# Side-chain swaps in a minibinder for a lysozyme inhibitor domain

The surface covered by the starting minibinder was helical and chemically mixed. Lysine and arginine made one end positively charged, while aromatic, aliphatic and acidic side chains shared the other. It belongs to the lysozyme inhibitor LprI-like N-terminal domain-containing protein of the Bacillus cereus group. All structures and effects described here come from a structural model, and remain plausible but untested predictions.

Target sequence: MPRAVDVDKTKDENRKEEKVIEEKPKKEIVITGQKAEYITKLNSIEESLKKLDYLYENGITTEMKEVEVKRYDAWDQALNEIYAVLKKQLSTSEMNTLREKQREWITYRDRKAEEAWNKSGRGTLSGVATISSNANSTRERCYQLVEQYME

Starting binder sequence: MERELEAGRRIFQPYLERYLGGDREARIERIRREGDDVVVHVRIGDERVVLRVPAEEFAKLVEKYLKTRSYTYLNLLEDLVEEALEEYARQ

Backbone model:
Amino acid sequence: MPRAVDVDKTKDENRKEEKVIEEKPKKEIVITGQKAEYITKLNSIEESLKKLDYLYENGITTEMKEVEVKRYDAWDQALNEIYAVLKKQLSTSEMNTLREKQREWITYRDRKAEEAWNKSGRGTLSGVATISSNANSTRERCYQLVEQYME
Amino acid sequence: MERELEAGRRIFQPYLERYLGGDREARIERIRREGDDVVVHVRIGDERVVLRVPAEEFAKLVEKYLKTRSYTYLNLLEDLVEEALEEYARQ
């Protein structure tokens, strides 16, 4: 249940240390805020999952599916943690807006997974594609929520 | 629907005890379908609260959670209950 983070400056900027400070104008420094903390956590998850890439080397569908299940579970768990943090931090009005956006997001995620299923055209490969699509969408949502709602 | 209701009760009983009742006892006394709603009777301390959530959405989310054990669907279920609690508090 950490509190505290940012990487880029799209619109909602901005993707760190203590006291009443004014540490805004830095760019390539470790930021002690919540956004920076969570971006670091998400990047670490991404790096850890890359260690599973070797399981794709033999082209065995069950091994690829195992990787994608692990990727999905990691991002599902991360999203759960982020969501729990936001529930404690956001006002009632902001949280109700986020709940509506989550219902829209799951519909979007399900549609992307269905598209991946249809595009792959095969049984076990379609299962890998579906799980991979869900993992990717969930990863993206993690970063979106951190960028949009954390400081 | 009866299976989803019973599963929903098992999912939410520990959640309510932990997040909604604070240090007070929170217990689902009854959960039933009434028309298009699932109606949940909850005792929180000395207060009895009646919550209504859309029955079709509740059942669908319970089924998806049981099949996947994904936190995503658990969170959507929790959102329904939390919205119902907030609606009740506004009355």
């Amino acid at each position: 249940m950490p509190r505290a983070v940012d990487v880029d400056k799209t619109k909602d900027e901005n993707r760190k240390e203590e006291k009443v400070i004014e540490e805004k104008p830095k760019k390539e420094i470790v930021i002690t805020g919540q956004k920076a903390e969570y971006i670091t956590k998400l990047n670490s998850i991404e790096e850890s999952l890359k260690k599973l890439d070797y399981l794709y080397e033999n082209g065995i569908t069950t091994e690829m599916k195992e990787v994608e299940v692990k990727r999905y579970d990691a991002w599902d768990q991360a999203l759960n943690e982020i969501y729990a943090v936001l529930k404690k931090q956001l006002s009632t009005s902001e949280m109700n807006t986020l709940r509506e956006k989550q219902r829209e997001w799951i519909t979007y995620r399900d549609r992307k997974a269905e598209e991946a299923w249809n595009k792959s055209g095969r049984g076990t490969l379609s299962g890998v594609a579906t799980i991979s699509s869900n993992a990717n969408s969930t990863r993206e949502r993690c970063y979106q929520l951190v960028e949009q709602y954390m400081e | 629907m009866e299976r989803e209701l019973e599963a929903g009760r098992r999912i939410f009983q520990p959640y309510l005890e932990r997040y909604l009742g604070g240090d007070r006892e929170a217990r689902i006394e009854r959960i039933r379908r009434e028309g298009d709603d699932v109606v949940v009777h909850v005792r929180i301390g000395d207060e009895r609260v009646v919550l209504r959530v859309p029955a079709e959405e509740f059942a669908k989310l319970v089924e998806k959670y049981l099949k996947t054990r994904s936190y995503t669907y658990l969170n959507l279920l929790e959102d329904l209950v939390e919205e119902a609690l907030e609606e009740y508090a506004r009355q």

The 91-residue binder made most of its contacts through its third helix. Each round applied several swaps to the best design so far, called the parent, and was compared with it. Swaps always refer to the binder.

## Round 1

E82Q, E83A and E86I removed acids from helix 3. E82 had formed salt bridges with the target's K87 and R99, and E83 with its R103. E86 had paired with target R99 and hydrogen-bonded to target N96.

Predicted binding was greatly reduced, and the parent stayed. The model could not place the variant reliably. Removing so much negative charge opposite a basic patch was the likely cause, though no single swap could be blamed.

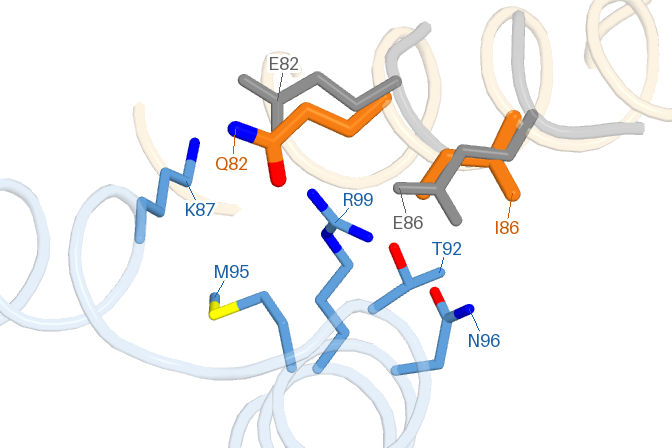
E82Q and E86I, overlaid on the parent's pose near target K87, N96 and R99, with old side chains gray, new ones orange and target residues blue. These views use one predicted model apiece and draw its polar contacts as dashes; the text goes by what most predictions agree on, which may be fewer bonds.

## Round 2

E63R changed a helix 2 residue with no lasting target contact. S70M replaced a loop serine hydrogen-bonded to target Y72 and D76, and L76A shortened a helix 3 leucine lying against target Q102, R103 and I106.

This set was expected to enhance affinity, and it became the parent. M70 rested against target Y72 and D76, A76 only grazed target I106, and R63 made no steady contact. The binder moved, bringing its T72 against target R109. The smaller alanine may have let the helix settle while methionine supplied nonpolar surface, but neither was tested alone.

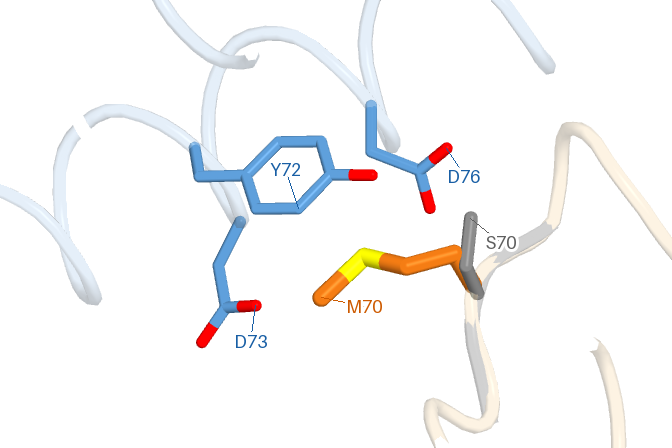
S70M beside target Y72, D73 and D76.

## Round 3

N75L, D79V and E83K all fell in helix 3. N75 had hydrogen-bonded to target N80. D79 had hydrogen-bonded to target Y83 and formed salt bridges with target K87 and R99, while E83 paired with target R103.

By the model, the variant was far less likely to bind, and it was dropped. No dependable complex emerged. Leucine and valine cannot supply those polar bonds, and the lysine was probably repelled by nearby arginines.

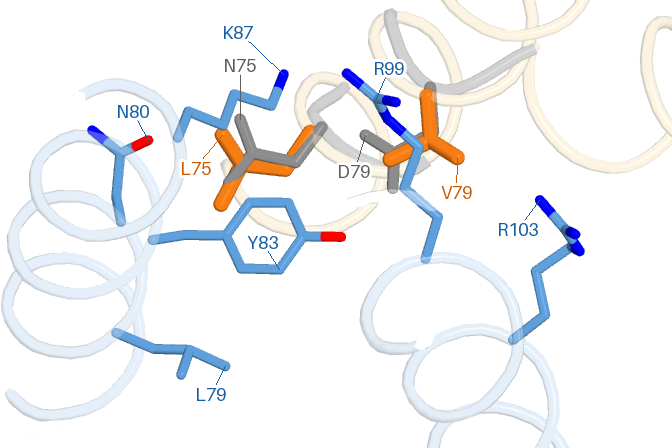
D79V and N75L, overlaid on the parent's pose near target N80, Y83, K87 and R99.

## Round 4

E57Q neutralized a helix 2 residue that brushed target R103. E83K reversed the charge paired with that arginine, and E86D shortened the acid reaching target N96 and R99.

The combination was predicted to be deleterious and was not kept. Q57 still brushed target R103, K83 found no steady partner, and D86 scarcely reached target N96 and R99. The binder shifted, and its T72 left target W105. Weaker pairing with the arginines probably contributed, since aspartate keeps glutamate's charge but has less reach.

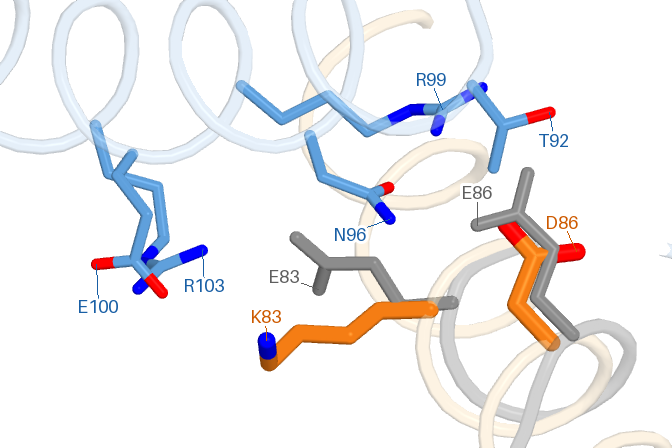
E86D and E83K near target N96, R99 and R103.

## Round 5

M70Y replaced the methionine against target Y72 and D76. Y71I removed a ring lying along target D76, Q77 and N80, and E86F replaced the acid bonded to target N96 and R99.

Predicted binding was essentially unchanged, so the parent remained. In a shifted pose, Y70 met target Y72 and N134, I71 kept the backbone hydrogen bond to target D76, and F86 touched target T92. Binder T72 gained hydrogen bonds to target Y72 and R109, while binder Y73 lost its bond to that arginine. Gains may have balanced losses, and E86 appeared replaceable in this setting.

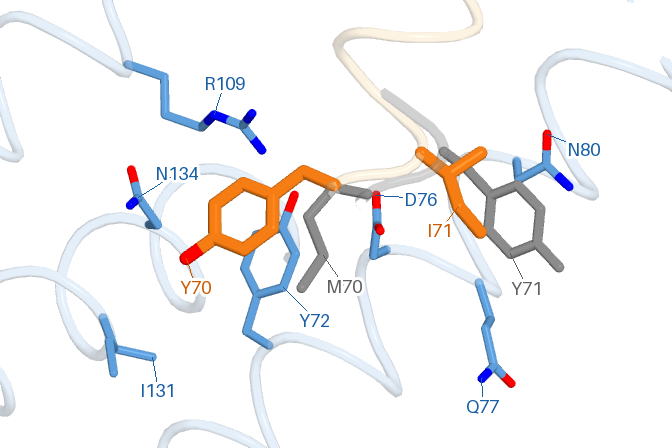
Y71I and M70Y near target Y72, D76, N80 and N134.

## Round 6

R24Y and R69G removed two loop arginines, neither in steady contact with the target.

The pair was predicted to be neutral and was not carried forward. Although the binder moved, neither Y24 nor G69 engaged the target, which probably explained the lack of effect.

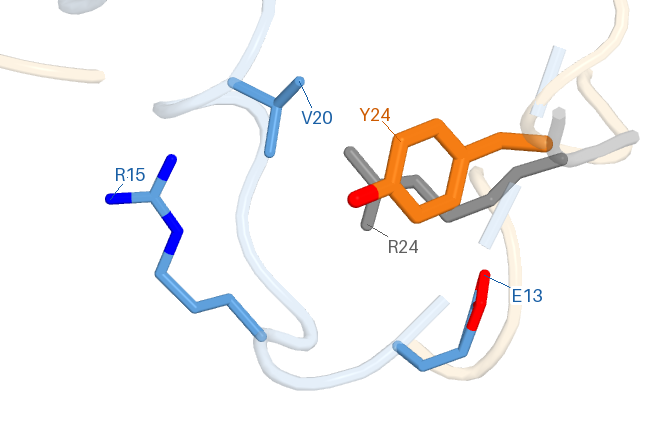
R24Y near target E13, R15 and V20, with the parent overlaid on the new pose.

## Round 7

Y71H put a smaller, more polar ring where tyrosine had covered target D76, Q77 and N80. D79Q neutralized the acid bonded to target Y83, K87 and R99, and E83L removed the partner of target R103.

These swaps were expected to reduce affinity sharply, and the parent stood. The model found no trustworthy arrangement. Glutamine can hydrogen-bond but cannot form salt bridges, so lost charge at position 79 was a plausible contributor.

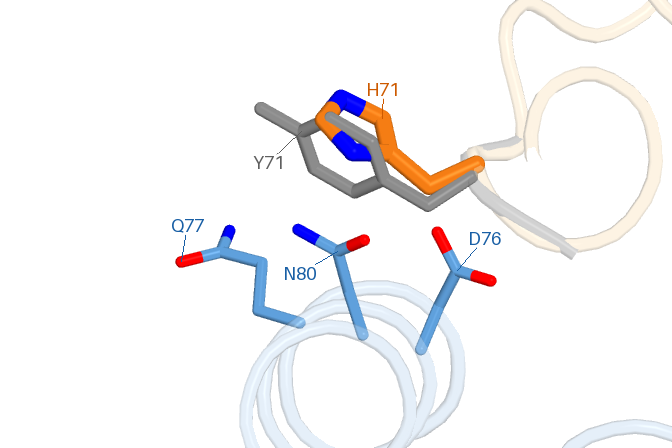
Y71H, overlaid on the parent's pose beside target D76, Q77 and N80.

## Round 8

R24Y was paired with V81L in helix 3. Neither old residue had maintained contact with the target.

Predicted binding was improved, and this design became the parent. Y24 now lay against V20 in a loop near the target's N-terminus. Binder I44 met target V20 and I21, and binder E47 also reached V20, adding a second, largely nonpolar patch.

L81 itself made no steady contact. Since R24Y had brought no gain alongside R69G, the leucine may have helped indirectly, or the glycine may have masked a benefit. The contacts did not settle this.

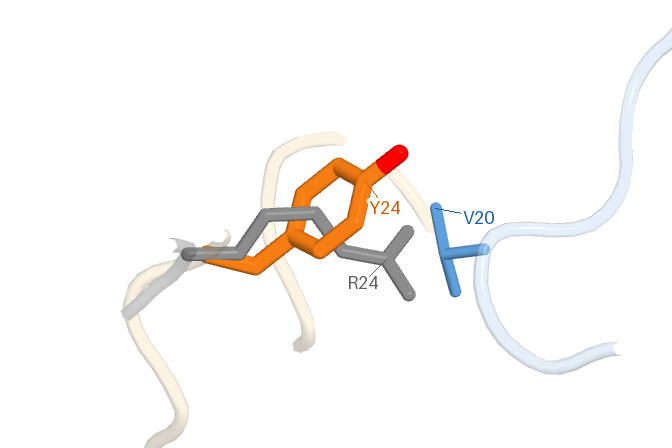
R24Y beside target V20, with the parent overlaid on the new pose.

## Round 9

E47D shortened a strand residue hydrogen-bonded to the backbone of target V20. In helix 2, L61M replaced a leucine grazing target I106, and K64R changed the base paired with target D110.

The set was predicted to be harmless but no better, and it was left behind. M61 made fuller contact with target I106, and R64 kept the salt bridge. D47 lost its hold, as did binder Y24 on target V20, E57 on target R103 and T72 on target W105. Those contacts were perhaps modest, or offset by the methionine.

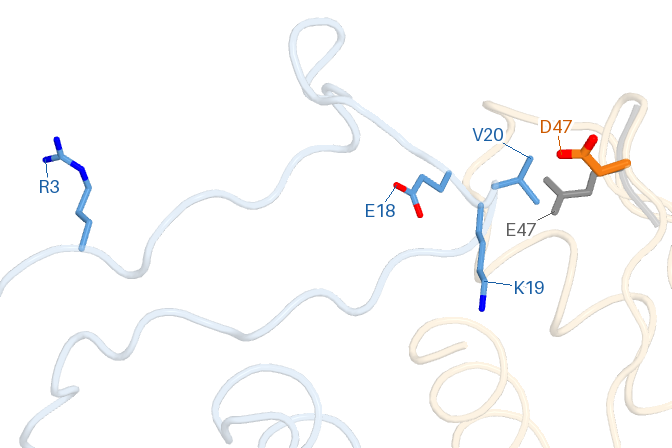
E47D near target E18, K19 and V20.

## Round 10

D79W and E83Q removed acids that between them bonded to target Y83, K87, R99 and R103. Y88Q replaced a late helix 3 tyrosine that lay against target K19 and I21, with a backbone hydrogen bond to K19.

The model made binding much less likely, and the variant was discarded. The binder adopted a different pose, with W79 against target R99 and R103 and both glutamines disengaged. A bulky ring beside the arginines apparently could not make up for the lost polar bonds and loop contact.

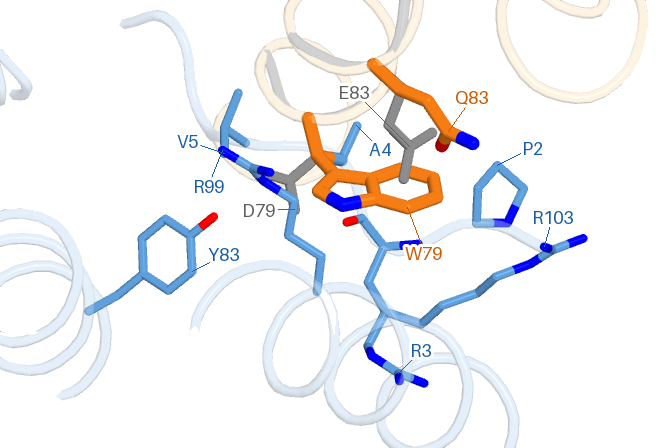
D79W and E83Q near target Y83, R99 and R103, with the parent overlaid on the new pose.

## Round 11

A76Y enlarged the alanine that just reached target I106. E83W put tryptophan in place of the acid lying along target R99 and paired with target R103.

Together they were predicted to be very harmful, leaving the parent in place. The model gave no reliable binding mode. Large rings on this helix face may have crowded the interface, consistent with the earlier gain that included L76A.

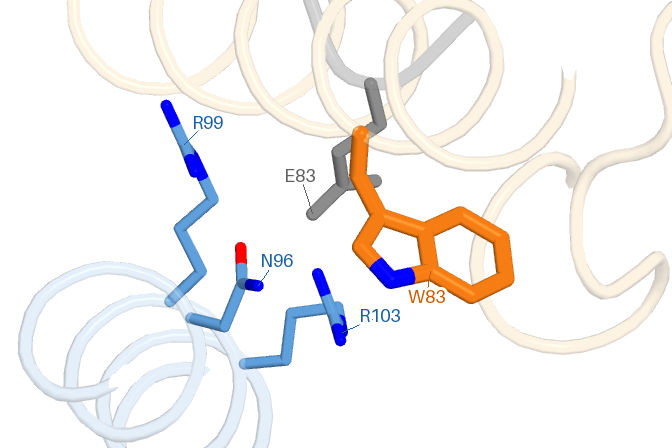
E83W near target N96, R99 and R103.

## Round 12

L61N made a residue at the fringe of target I106 polar. Y71M replaced the ring along target D76, Q77 and N80 with a flexible chain.

Expected affinity stayed about level, and the parent was retained. N61 still skimmed target I106, while M71 touched target N80 and kept the backbone bond to target D76. Binder E57 lost its salt bridge to target R103, and binder L80 left the same residue. As with isoleucine, position 71 seemed able to manage without a ring.

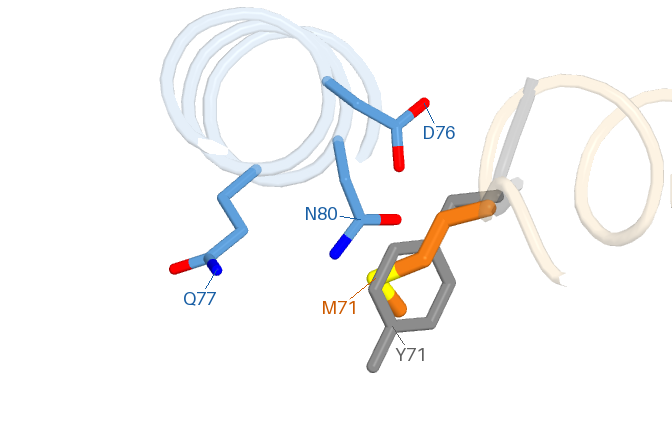
Y71M beside target D76, Q77 and N80.

## Round 13

E57G removed a helix 2 side chain paired with target R103. T72F replaced a threonine near the start of helix 3 that hydrogen-bonded to target D76 through both backbone and side chain, while touching target W105, I106 and R109.

Predicted binding fell steeply, and the pair was rejected. G57 made no steady contact. F72 kept the backbone bond and those neighbors, and added target Y72, but had no hydroxyl for D76.

The E57 salt bridge had vanished in rounds 9 and 12 at no apparent net cost, which cast suspicion on T72F. However, glycine could also have destabilized helix 2.

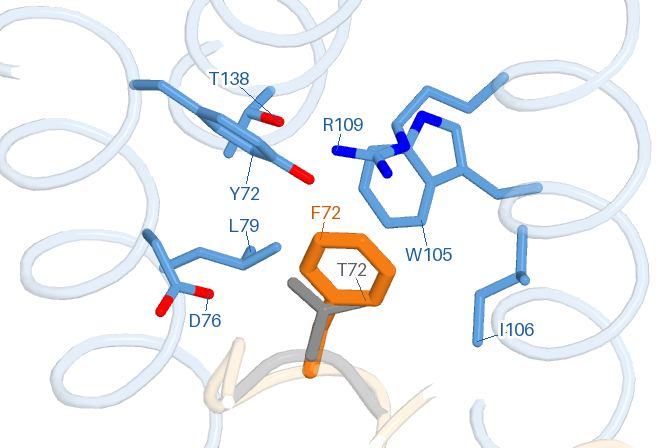
T72F among target Y72, D76, W105, I106 and R109.

## Round 14

Y71F removed the hydroxyl from the ring beside target D76, Q77 and N80. E82R and E83K reversed the charges paired with target K87, R99 and R103.

The variant was predicted to be strongly deleterious and was set aside. Its position on the target could not be established. Repulsion from the basic patch seemed a likelier cause than the missing hydroxyl, which the tolerated isoleucine and methionine had also lacked.

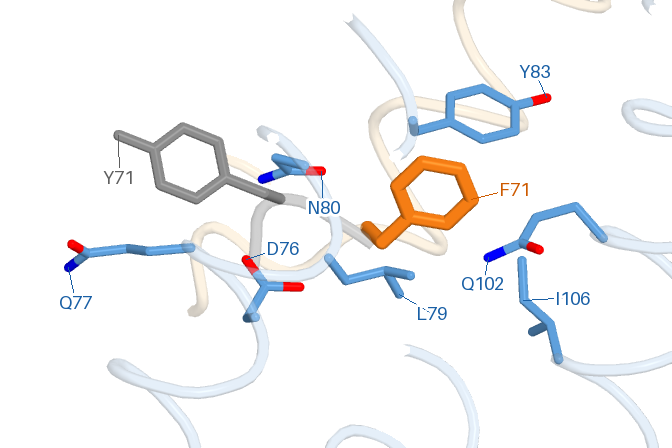
Y71F near target D76, Q77 and N80.

## Round 15

V49I in a strand and L85Y in helix 3 enlarged residues that lightly touched target V20 and I21, respectively. Y71H again replaced the tyrosine along target D76, Q77 and N80.

The changes were expected to reduce affinity, so the parent continued. H71 added a side-chain hydrogen bond to target D76, but neither I49 nor Y85 held a contact. The binder shifted, and its Y24 and I44 left the target loop. The larger side chains may have disrupted that patch, although histidine could not be cleared.

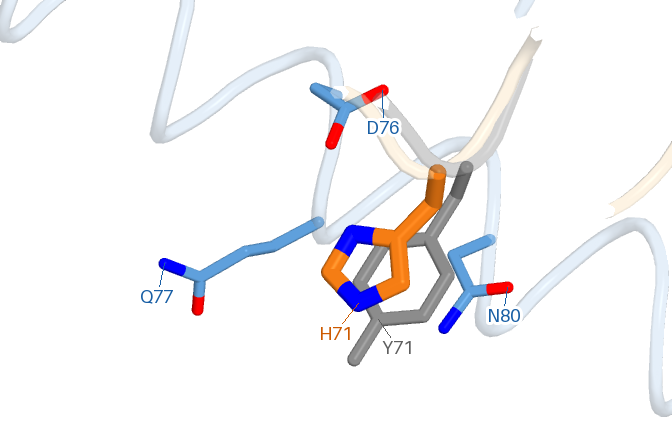
Y71H beside target D76, Q77 and N80.

## Round 16

E83L removed the salt bridge to target R103, and Y88E replaced the tyrosine against target K19 and I21.

Predicted binding was about the same, and the parent was kept. L83 lay against target N96, R99 and E100, while E88, Y24 and I44 of the binder were all off the target loop. In the shifted pose, binder K60 paired with target D110 and binder E78 with target K87, perhaps compensating. E83 was thus replaceable here, suggesting that the steep decline in round 7 depended on D79Q or Y71H.

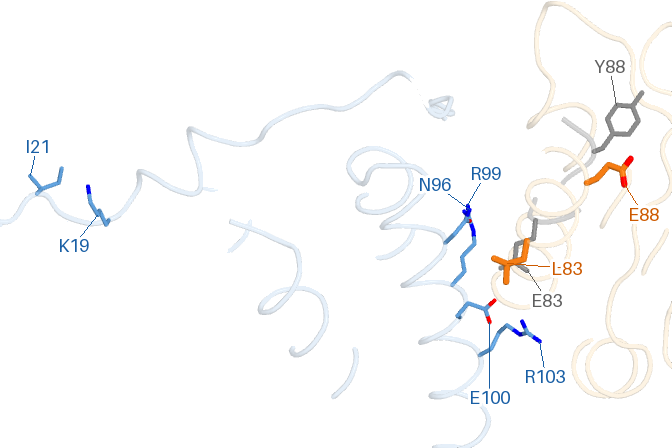
E83L and Y88E near target K19, I21, R99 and R103.

## What the predictions favor for this target

The best design came from round 8 and carried R24Y, E63R, S70M, L76A and V81L. Its modelled interface was confident, and its predicted binding was improved over the start.

Final binder sequence: MERELEAGRRIFQPYLERYLGGDYEARIERIRREGDDVVVHVRIGDERVVLRVPAEEFAKLVRKYLKTRMYTYLNALEDLLEEALEEYARQ

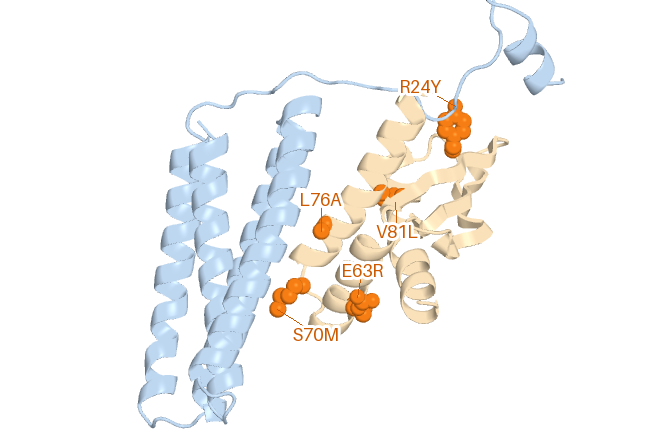
The final complex, with the target pale blue, the binder pale orange and side chains that differ from the start as orange spheres.

The predictions favored an acidic face on helix 3 opposite target K87, R99 and R103. Every variant lacking binder D79 or E82 fared far worse, though each also changed E83. Binder E83 and E86 could each become hydrophobic in some combinations.

At the start of that helix, the model favored backbone hydrogen bonds from binder positions 71 and 72 to target D76, with a small hydroxyl-bearing threonine at 72. Position 71 accepted tyrosine, isoleucine or methionine. The best design had methionine at 70 and a small residue at 76, along with N75 bonded to target N80, Y73 against target I106 and a base at 64 facing target D110.

Binder Y24, I44 and Y88 offered nonpolar surface to the target's loop around V20 and I21, a patch that appeared useful but not indispensable. The combinations to avoid, by these predictions, were those that stripped several acids from helix 3, put positive charge opposite the target's arginines, or placed large rings at binder positions 72, 76 or 79.